Scientist: What surface does the binder cover on this sugar-binding domain-containing protein from Bradyrhizobium sp.?

Colleague: A largely hydrophobic patch of beta sheet, flanked by helices and loops. Every structure and every effect on binding here is computed, with nothing measured.

Scientist: The target sequence is: LPFLMSSEKERDQMLRLQPIAHVRALAAKADVRLVGIGQMDQHAQILVDGFVTREELHDMMRRGAAGELTGWVFDTAGKIIDGGTNRRLTSVPPRIPAAALTVGAAVGKGKIPAIKAALKGRLINGLITDEATAAAILRG

The starting 70-residue minibinder is: RRRRRPSLRVFRYDDTFIMALGRRGEPAPVEHPNGIEIVARYDDDDNRLTVRARRTDGSPVNVVSDFSLS

Here is the predicted structure of the unmutated complex.
């Protein structure tokens, strides 16, 4: 994940770079944002890929993590969690409610809690998923 | 006798559209929020989801895909 820094200090330094400011400005003005929605459990890709330690993942889970979107971790209500790994991100945080067309993509049962939270928190205004997952979401 | 036209479905959850992909390799049904057409398909061989956006009047669309954990 190119937007998750090793520390808050490194994140702050990165945010002052002109190319980073340019990319963030483009993201803020996009007509369409296409984003993956990740689960925040023992199968989280950020753990598998080594961006966080098991302890850091468990800390976010204790804080109520239900999913992540562009690295930003949110709880079951879709509220961005204060602190933790969220202090180290250079990506633009989700706008709440989602502005412009923000389309999340996620497939599979493991993603259902994250998808429900993103919908509840209005972090996305479009979703692409498979039929089985869509049916499970619509049942409640 | 074959199953009749399998199709992707578009649903709504409040003001959010949901595209439910039912066929691999085919363009998904389009949704035109704000005059923008979304086309999605899933390639099961690569476990890859492809999404494209275009404006229905042909004008350019500024699309950003954020890198995200998956």
């Amino acid at each position: 994940l190119p937007f998750l820094m090793s520390s808050e200090k490194e994140r702050d330094q990165m945010l002052r770079l002109q190319p980073i400011a340019h990319v963030r400005a483009l993201a803020a003005k996009a007509d369409v944002r296409l984003v993956g929605i990740g689960q925040m459990d023992q199968h989280a890709q950020i753990l598998v890929d080594g961006f966080v330690t098991r302890e850091e993942l468990h800390d976010m889970m204790r804080r109520g993590a239900a999913g992540e979107l562009t690295g930003w971790v949110f709880d079951t209500a879709g509220k961005i969690i204060d602190g933790g790994t969220n202090r180290r991100l250079t990506s633009v945080p989700p706008r709440i409610p989602a502005a412009a067309l923000t389309v999340g993509a996620a497939v599979g049962k493991g993603k259902i809690p994250a998808i429900k939270a993103a919908l509840k928190g209005r972090l996305i205004n479009g979703l692409i998923t498979d039929e089985a997952t869509a049916a499970a979401i619509l049942r409640g | 006798r074959r199953r009749r036209r399998p199709s992707l479905r578009v649903f709504r959850y409040d003001d959010t559209f949901i595209m439910a992909l039912g066929r691999r390799g085919e363009p998904a049904p389009v949704e035109h929020p704000n005059g923008i057409e979304i086309v999605a398909r899933y390639d099961d061989d690569d476990n890859r989801l492809t999404v494209r956006a275009r404006r229905t009047d042909g004008s350019p669309v500024n699309v950003v895909s954020d890198f995200s954990l998956s």

How do they meet?

Colleague: Binder strand 2 pairs backbone to backbone with the target around Leu127, and strand 6 does so around target Val32 and Leu34. Side chains from the strands between cover target Leu101 and Ile128. Each trial mutates the baseline, the best binder so far, and only a predicted gain is carried forward.

Scientist: What does p.Phe17Ile + p.Met19Leu + p.Val61Leu do? Phe17 lies against target Leu101, Val103, Asn125 and Gly126, Met19 against Ile128, and Val61 grazes Asp31 and Val32.

Colleague: The modelled interaction gets stronger, and all three enter the baseline. Ile17 gives up the ring's packing but stays paired with target Leu127, Leu19 keeps methionine's contacts, and Leu61 settles onto target Asp31 and Val32. Its longer reach may help, though no mutation is tested alone.

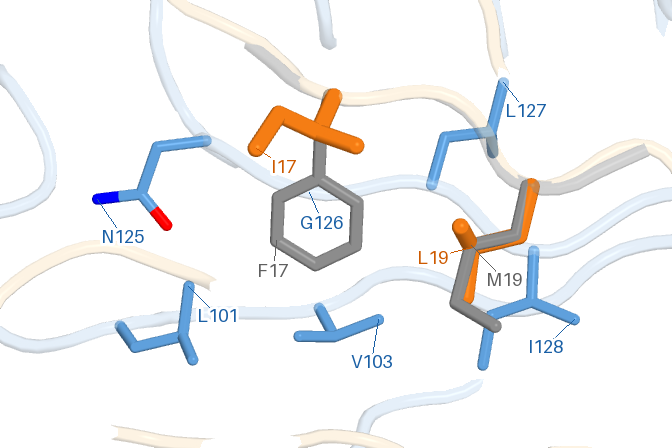
Binder p.Phe17Ile + p.Met19Leu near target Leu101, Leu127 and Ile128, with old side chains gray, new ones orange and target residues blue. In every panel, a dashed line is a polar contact in that particular model; the text follows the consensus of the predictions, so the two can differ.

Scientist: And p.Val51Tyr + p.Val63Ala? Both strand valines touch target Leu34, with Val51 also on Ile128 and Val63 on Val32.

Colleague: That brings a large predicted loss. Tyr51 hydrogen-bonds to the target's Leu34 backbone but leaves Ile128, while Ala63 only brushes Val32. One polar bond probably cannot replace snug hydrophobic packing.

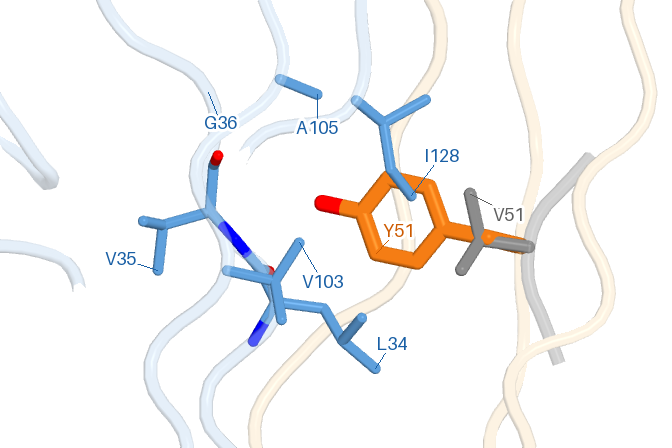
Binder p.Val51Tyr near target Leu34 and Ile128.

Scientist: What about p.Arg3Ile + p.Gly22Pro + p.Phe67Val, all in loops? Arg3 has no lasting contact, Gly22 skims target Glu131, and Phe67 covers Leu34, Val35, Gly36 and Ala105.

Colleague: The modelled interaction gets much weaker. Val67 no longer reaches target Gly36, and the other contacts hardly change. The smaller side chain may matter, as may proline constraining the backbone just after strand 2.

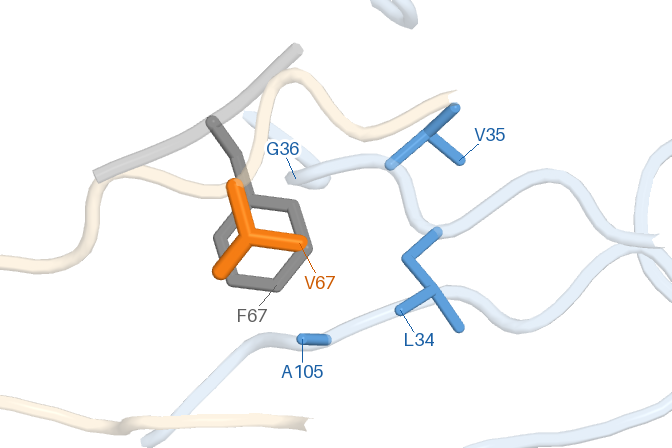
Binder p.Phe67Val beside target Leu34, Val35, Gly36 and Ala105.

Scientist: Take p.Thr16Met + p.Leu19Asp + p.Phe67Gln. Thr16 touches target Leu119, Asn125 and Gly126, Leu19 rests on Ile128, and Phe67 covers the patch around Leu34.

Colleague: The predicted loss is large. Met16 loses target Gly126, and Gln67 has no stable contact. Asp19 keeps its pairing but sets a charge against target Ile128, where shedding water is likely costly.

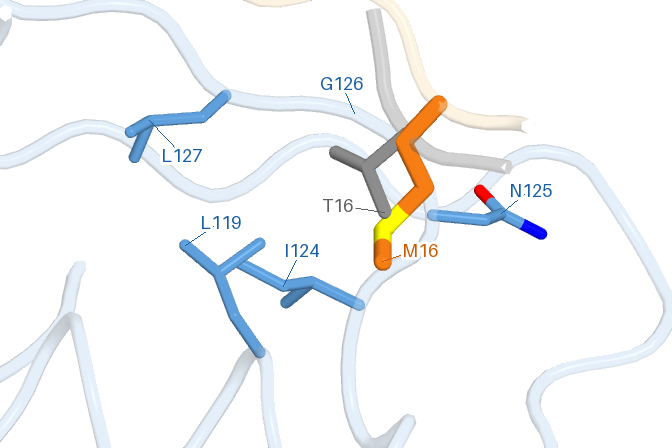
Binder p.Thr16Met near target Leu119, Asn125 and Gly126.

Scientist: How does p.Ile17Phe + p.Asn62Arg + p.Val64Leu fare? Ile17 pairs with target Leu127. On strand 6, Asn62 touches target Ala30 and bonds to Asp31 and Val32, while Val64 meets Ala27 and Ala30.

Colleague: The modelled interaction weakens. Phe17 recovers packing on target Leu101 and Val103, Arg62 adds Lys29 contacts and a salt bridge to Asp31, and Leu64 trades Ala30 for Arg33. These richer contacts do not explain the result.

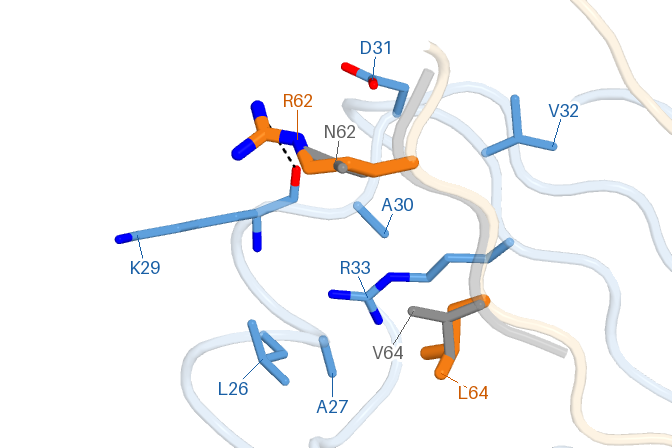
Binder p.Val64Leu + p.Asn62Arg near target Ala27, Lys29, Asp31 and Arg33.

Scientist: Consider p.Phe11Val + p.Val51Gly + p.Ala53Lys. Phe11 rests on target Leu138, Val51 spans Leu34 and Ile128, and Ala53 just reaches Val32.

Colleague: A large predicted loss follows, with no reliable placement of the binder. Two hydrophobic side chains shrink, glycine may loosen strand 5, and lysine brings charge near target Val32. Any could contribute.

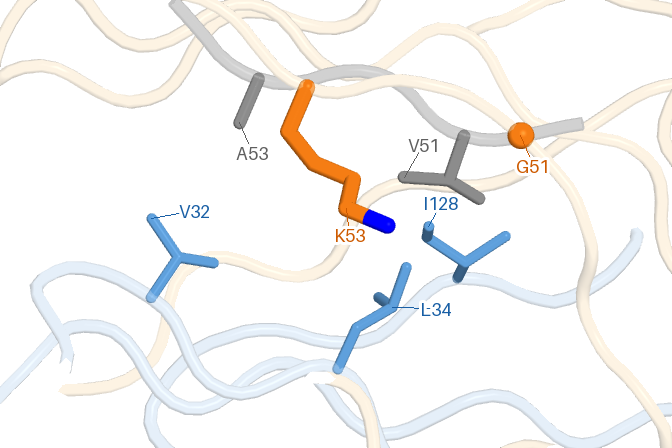
Binder p.Val51Gly + p.Ala53Lys near target Val32, Leu34 and Ile128.

Scientist: What happens with p.Arg9His + p.His32Leu + p.Leu69Val? Arg9 grazes target Glu131, His32 leans on Leu101, and Leu69 lightly touches Ala105, Ala106 and Val107.

Colleague: It gives a predicted loss. His9 and Leu32 keep similar contacts, while Val69 now just brushes target Leu34. Shortening that loop side chain may hurt, but the evidence is thin.

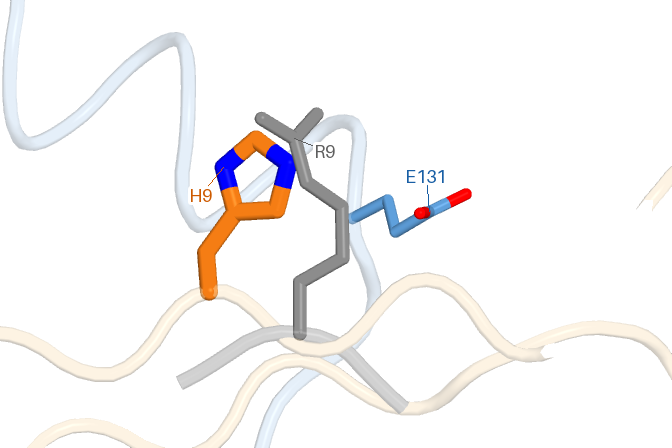
Binder p.Arg9His beside target Glu131.

Scientist: And p.Ile17Leu + p.Leu61Lys + p.Asp66Met? Ile17 pairs with target Leu127, Leu61 covers Asp31 and Val32, and Asp66 pairs with Leu34 while touching Val35 and Thr70.

Colleague: The modelled interaction is far weaker, and the binder's position becomes uncertain. Both paired strands are altered, and Lys61 may cover target Val32 poorly, but there are no dependable contacts to judge by.

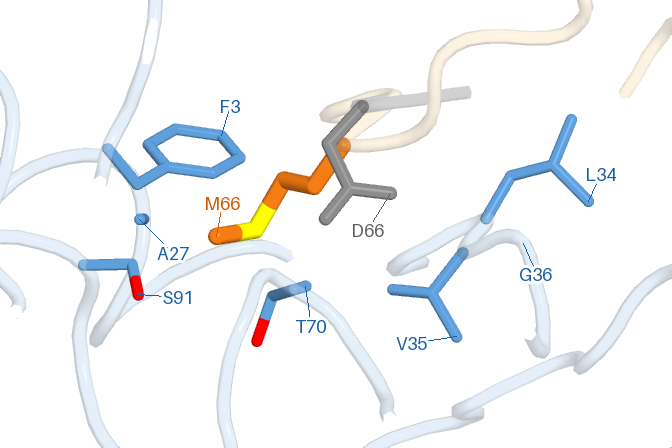
Binder p.Asp66Met near target Leu34, Val35 and Thr70.

Scientist: Where does p.Phe11Met + p.Ala20Glu + p.Leu61Lys lead? Phe11 contacts target Leu138, Ala20 sits against Glu131, and Leu61 against Asp31 and Val32.

Colleague: To a large predicted loss, again without a trustworthy binding arrangement. Glu20 could repel target Glu131. Lys61 appears in both this trial and the previous one, making it a suspect too.

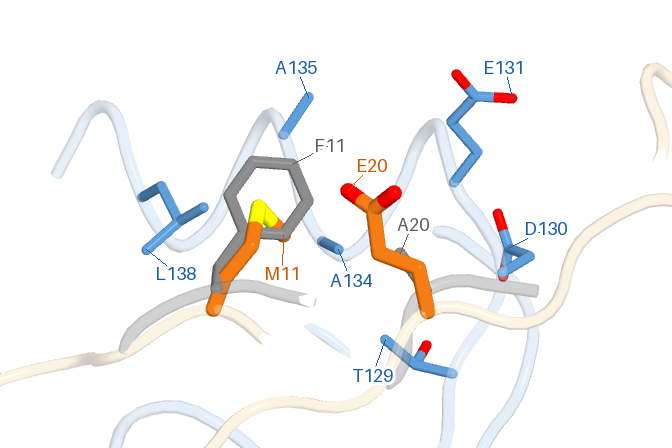
Binder p.Ala20Glu + p.Phe11Met near target Glu131, Ala134 and Leu138.

Scientist: What of p.Arg9His + p.Ala20His + p.Asn62Ile? Arg9 skims target Glu131, Ala20 sits against it, and Asn62 meets Ala30, Asp31 and Val32.

Colleague: The modelled interaction weakens sharply. His9 presses closer to target Glu131, His20 spreads over Thr129 to Glu131 and Ala134, and Ile62 keeps its contacts. Yet binder Leu21 loses its backbone bond to target Glu131, and binder Tyr13 leaves target Leu119. Bulk at position 20 may pry the pairing open.

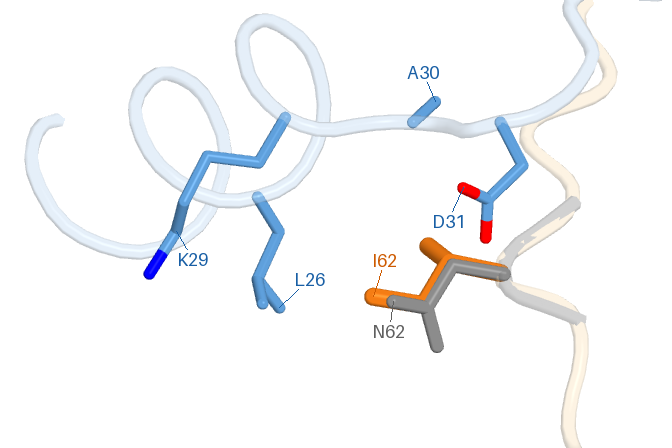
Binder p.Asn62Ile near target Lys29, Ala30 and Asp31.

Scientist: How about p.Tyr42Phe + p.Val64Phe? Tyr42, on strand 4, has no regular partner. Val64 touches target Ala27 and Ala30 and pairs with Val32 and Leu34.

Colleague: This is a predicted gain, and both join the baseline. Phe42 lies on target Val107 and Asp130, perhaps more easily without a hydroxyl to keep hydrated. Phe64 stays paired and contacts target Ala27 and Arg33. Leu64 reached those too, in a predicted loss, so any benefit here may depend on the ring.

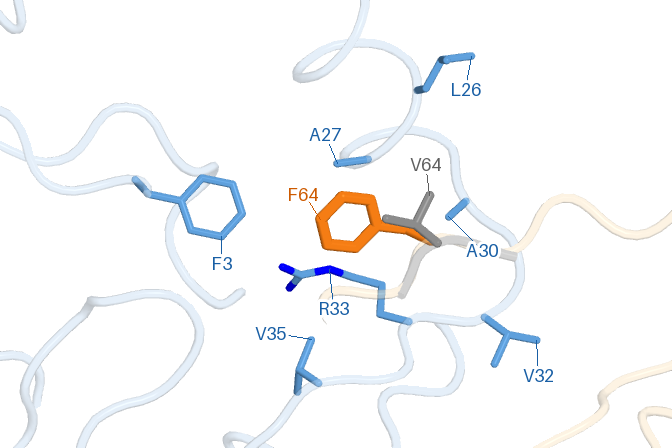
Binder p.Val64Phe near target Ala27, Ala30 and Arg33.

Scientist: What comes of p.His32Phe + p.Asn47Phe + p.Ser70Asn? His32, on strand 3, touches target Leu101, and the other two lack consistent contacts.

Colleague: The modelled interaction strengthens, so the baseline takes all three. Phe32 stays on target Leu101, plausibly a better match than polar histidine. Phe47 finds no partner, while Asn70 touches target Gln45 and makes a backbone hydrogen bond to Lys111. Binder Thr16 and Asp66 also bond to the backbones of target Ile124 and Gly36, respectively. The credit cannot be divided.

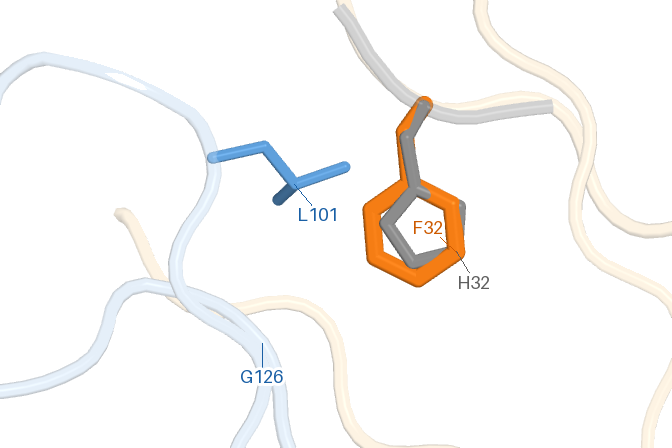
Binder p.His32Phe beside target Leu101 and Gly126.

Scientist: Now p.Phe32Arg + p.Ile38Leu + p.Leu49Ala? Phe32 covers target Leu101, Ile38 grazes Leu101, Val103 and Ile128, and Leu49 rests on Ile128.

Colleague: A large predicted loss results. Leu38 meets target Leu101, but Arg32 and Ala49 lose hold, and binder Phe67 slips off target Leu34 and Val35. Charge and reduced bulk probably leave the hydrophobic center poorly covered.

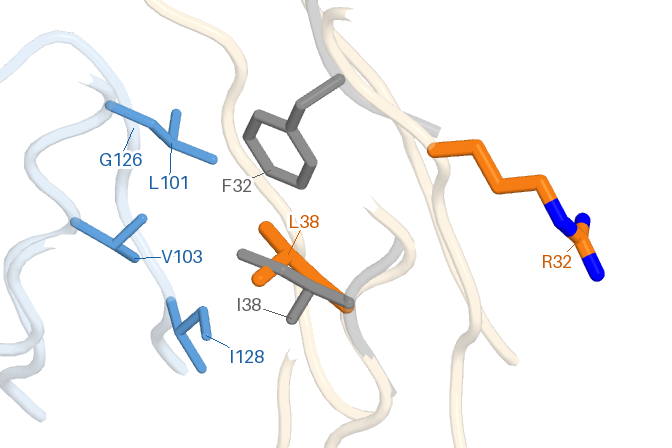
Binder p.Ile38Leu + p.Phe32Arg near target Leu101, Val103 and Ile128.

Scientist: And p.Thr16Ala + p.Phe32His? Thr16 touches target Leu119, Asn125 and Gly126 and hydrogen-bonds to Ile124, while Phe32 lies on Leu101.

Colleague: The modelled interaction becomes much weaker. His32 still meets target Leu101, but Ala16 retains only Asn125. Threonine seems to supply both fit and a hydroxyl, although restoring histidine may cost something too.

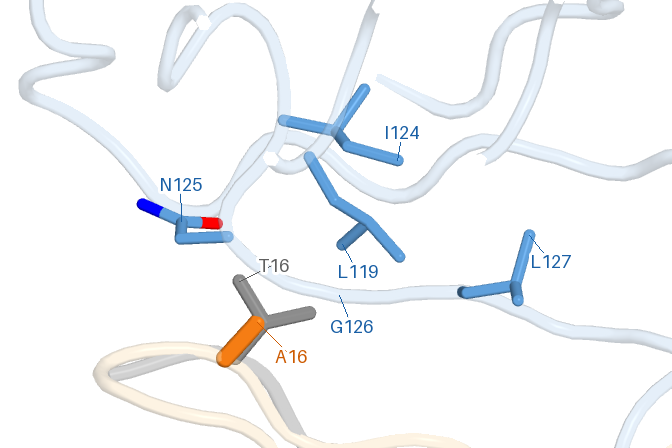
Binder p.Thr16Ala near target Leu119, Ile124 and Asn125.

Scientist: What does p.Asp15Glu + p.Leu21Tyr do? Asp15 forms a salt bridge with target Arg122. Leu21 rests on target Ile128 and pairs with Thr129 and Glu131.

Colleague: It produces a large predicted loss. Glu15 keeps the charge but loses the bridge, merely brushing target Asn125, so length probably matters. Tyr21 keeps leucine's contacts, yet binder Phe42 leaves target Asp130, possibly through crowding.

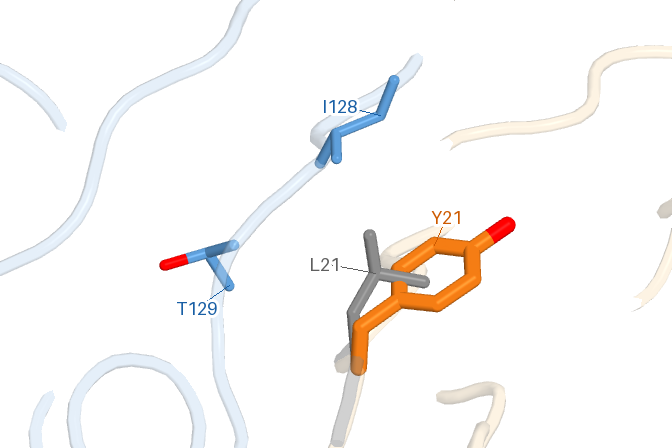
Binder p.Leu21Tyr beside target Ile128 and Thr129.

Scientist: What about p.Leu21Tyr + p.Phe64Thr + p.Leu69Tyr? Leu21 meets target Ile128, Thr129 and Glu131, Phe64 covers Ala27 and Arg33, and Leu69 now rests on Ala105 and Val107.

Colleague: The modelled interaction is much weaker. Tyr21 loses its bond to target Glu131, Thr64 swaps Arg33 for Ala30, and Tyr69 finds no stable contact. Binder Phe42 again leaves target Asp130, supporting the idea that Tyr21 crowds it.

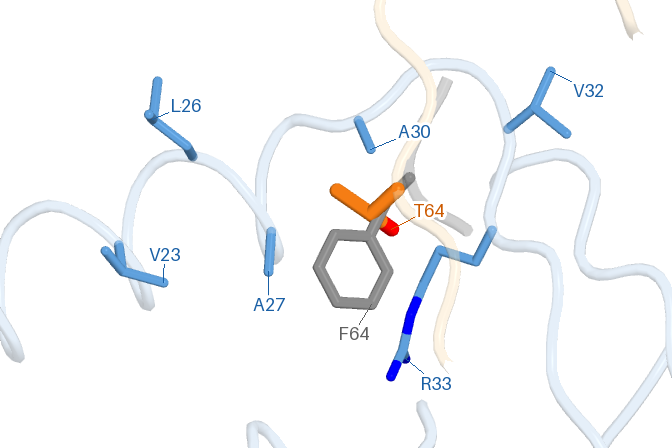
Binder p.Phe64Thr near target Ala27, Ala30 and Arg33.

Scientist: How does p.Ile17His + p.Ile18Lys + p.Ile36Thr turn out? Ile17 pairs with target Asn125 and Leu127, Ile18 lies on Leu127, and Ile36 spans Val32 and Leu101.

Colleague: The predicted loss is large, and the binder shifts. His17 and Lys18 disengage, Thr36 keeps only target Leu101, and binder Phe11 and Thr16 leave target Leu138 and Leu119. Replacing hydrophobic, strand-favoring isoleucines with polar residues likely unsettles the pairing.

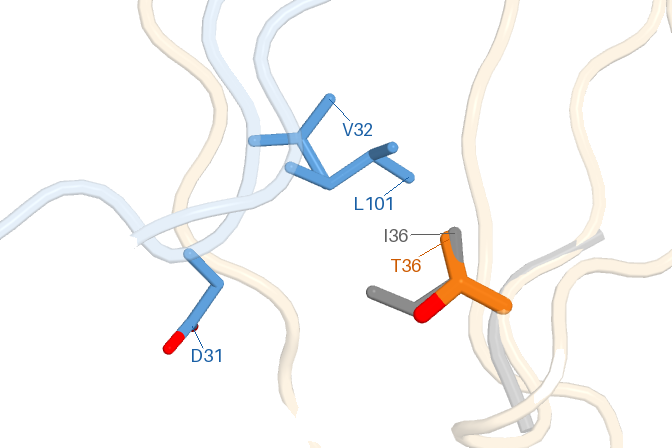
Binder p.Ile36Thr near target Val32 and Leu101.

Scientist: And p.Phe32Leu + p.Val63Glu? Phe32 sits on target Leu101, and Val63 on Leu34.

Colleague: The modelled interaction weakens greatly. Both keep their partners, but binder Thr16 loses its bond to target Ile124, and binder Phe42 leaves target Asp130. Glu63 probably pays for placing charge against leucine, and Leu32 may cover less than the ring.

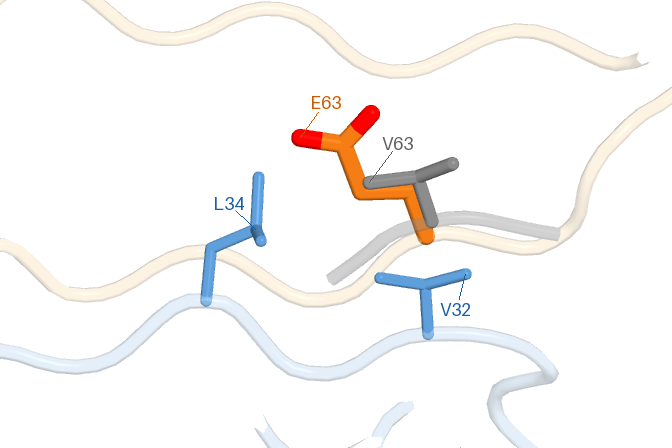
Binder p.Val63Glu beside target Val32 and Leu34.

Scientist: Which design comes out best overall?

Colleague: The one carrying p.Phe17Ile + p.Met19Leu + p.His32Phe + p.Tyr42Phe + p.Asn47Phe + p.Val61Leu + p.Val64Phe + p.Ser70Asn. It shows a large predicted gain over the start, with a confidently modelled interface.

Its sequence is: RRRRRPSLRVFRYDDTIILALGRRGEPAPVEFPNGIEIVARFDDDDFRLTVRARRTDGSPLNVFSDFSLN

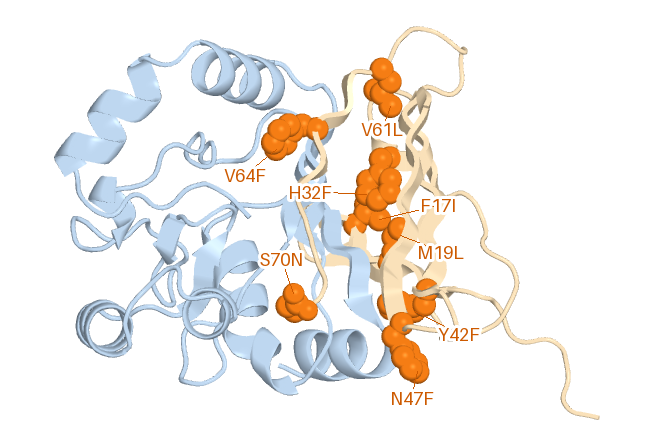
The final complex, with the target pale blue, the binder pale orange and side chains that differ from the start as orange spheres.

Scientist: So what does this target want from a binder?

Colleague: The predictions favor two paired strands, binder 17 to 21 along target Asn125 to Glu131 and binder 62 to 66 along target Asp31 to Gly36, with hydrophobic cover between them. Aliphatic binder residues suit that cover: 19, 21, 49 and 51 on target Ile128, 18 on Leu127, 36 and 61 on Val32, and 63 on Leu34.

Around it, they favor phenylalanine at binder 11, 32, 42, 64 and 67, facing target Leu138, Leu101, Val107, Arg33 and Leu34, respectively, plus leucine at binder 69. Polar binder residues belong at the rim: Asp15 by target Arg122, Thr16 by Ile124 and Asn70 by Lys111.

Because mutations come in groups, each preference is an inference. Still, the predictions argue against charges on the hydrophobic patch, shrinking the side chains that cover it, and adding bulk at binder 20 or 21, where the paired strand seems to need a close fit.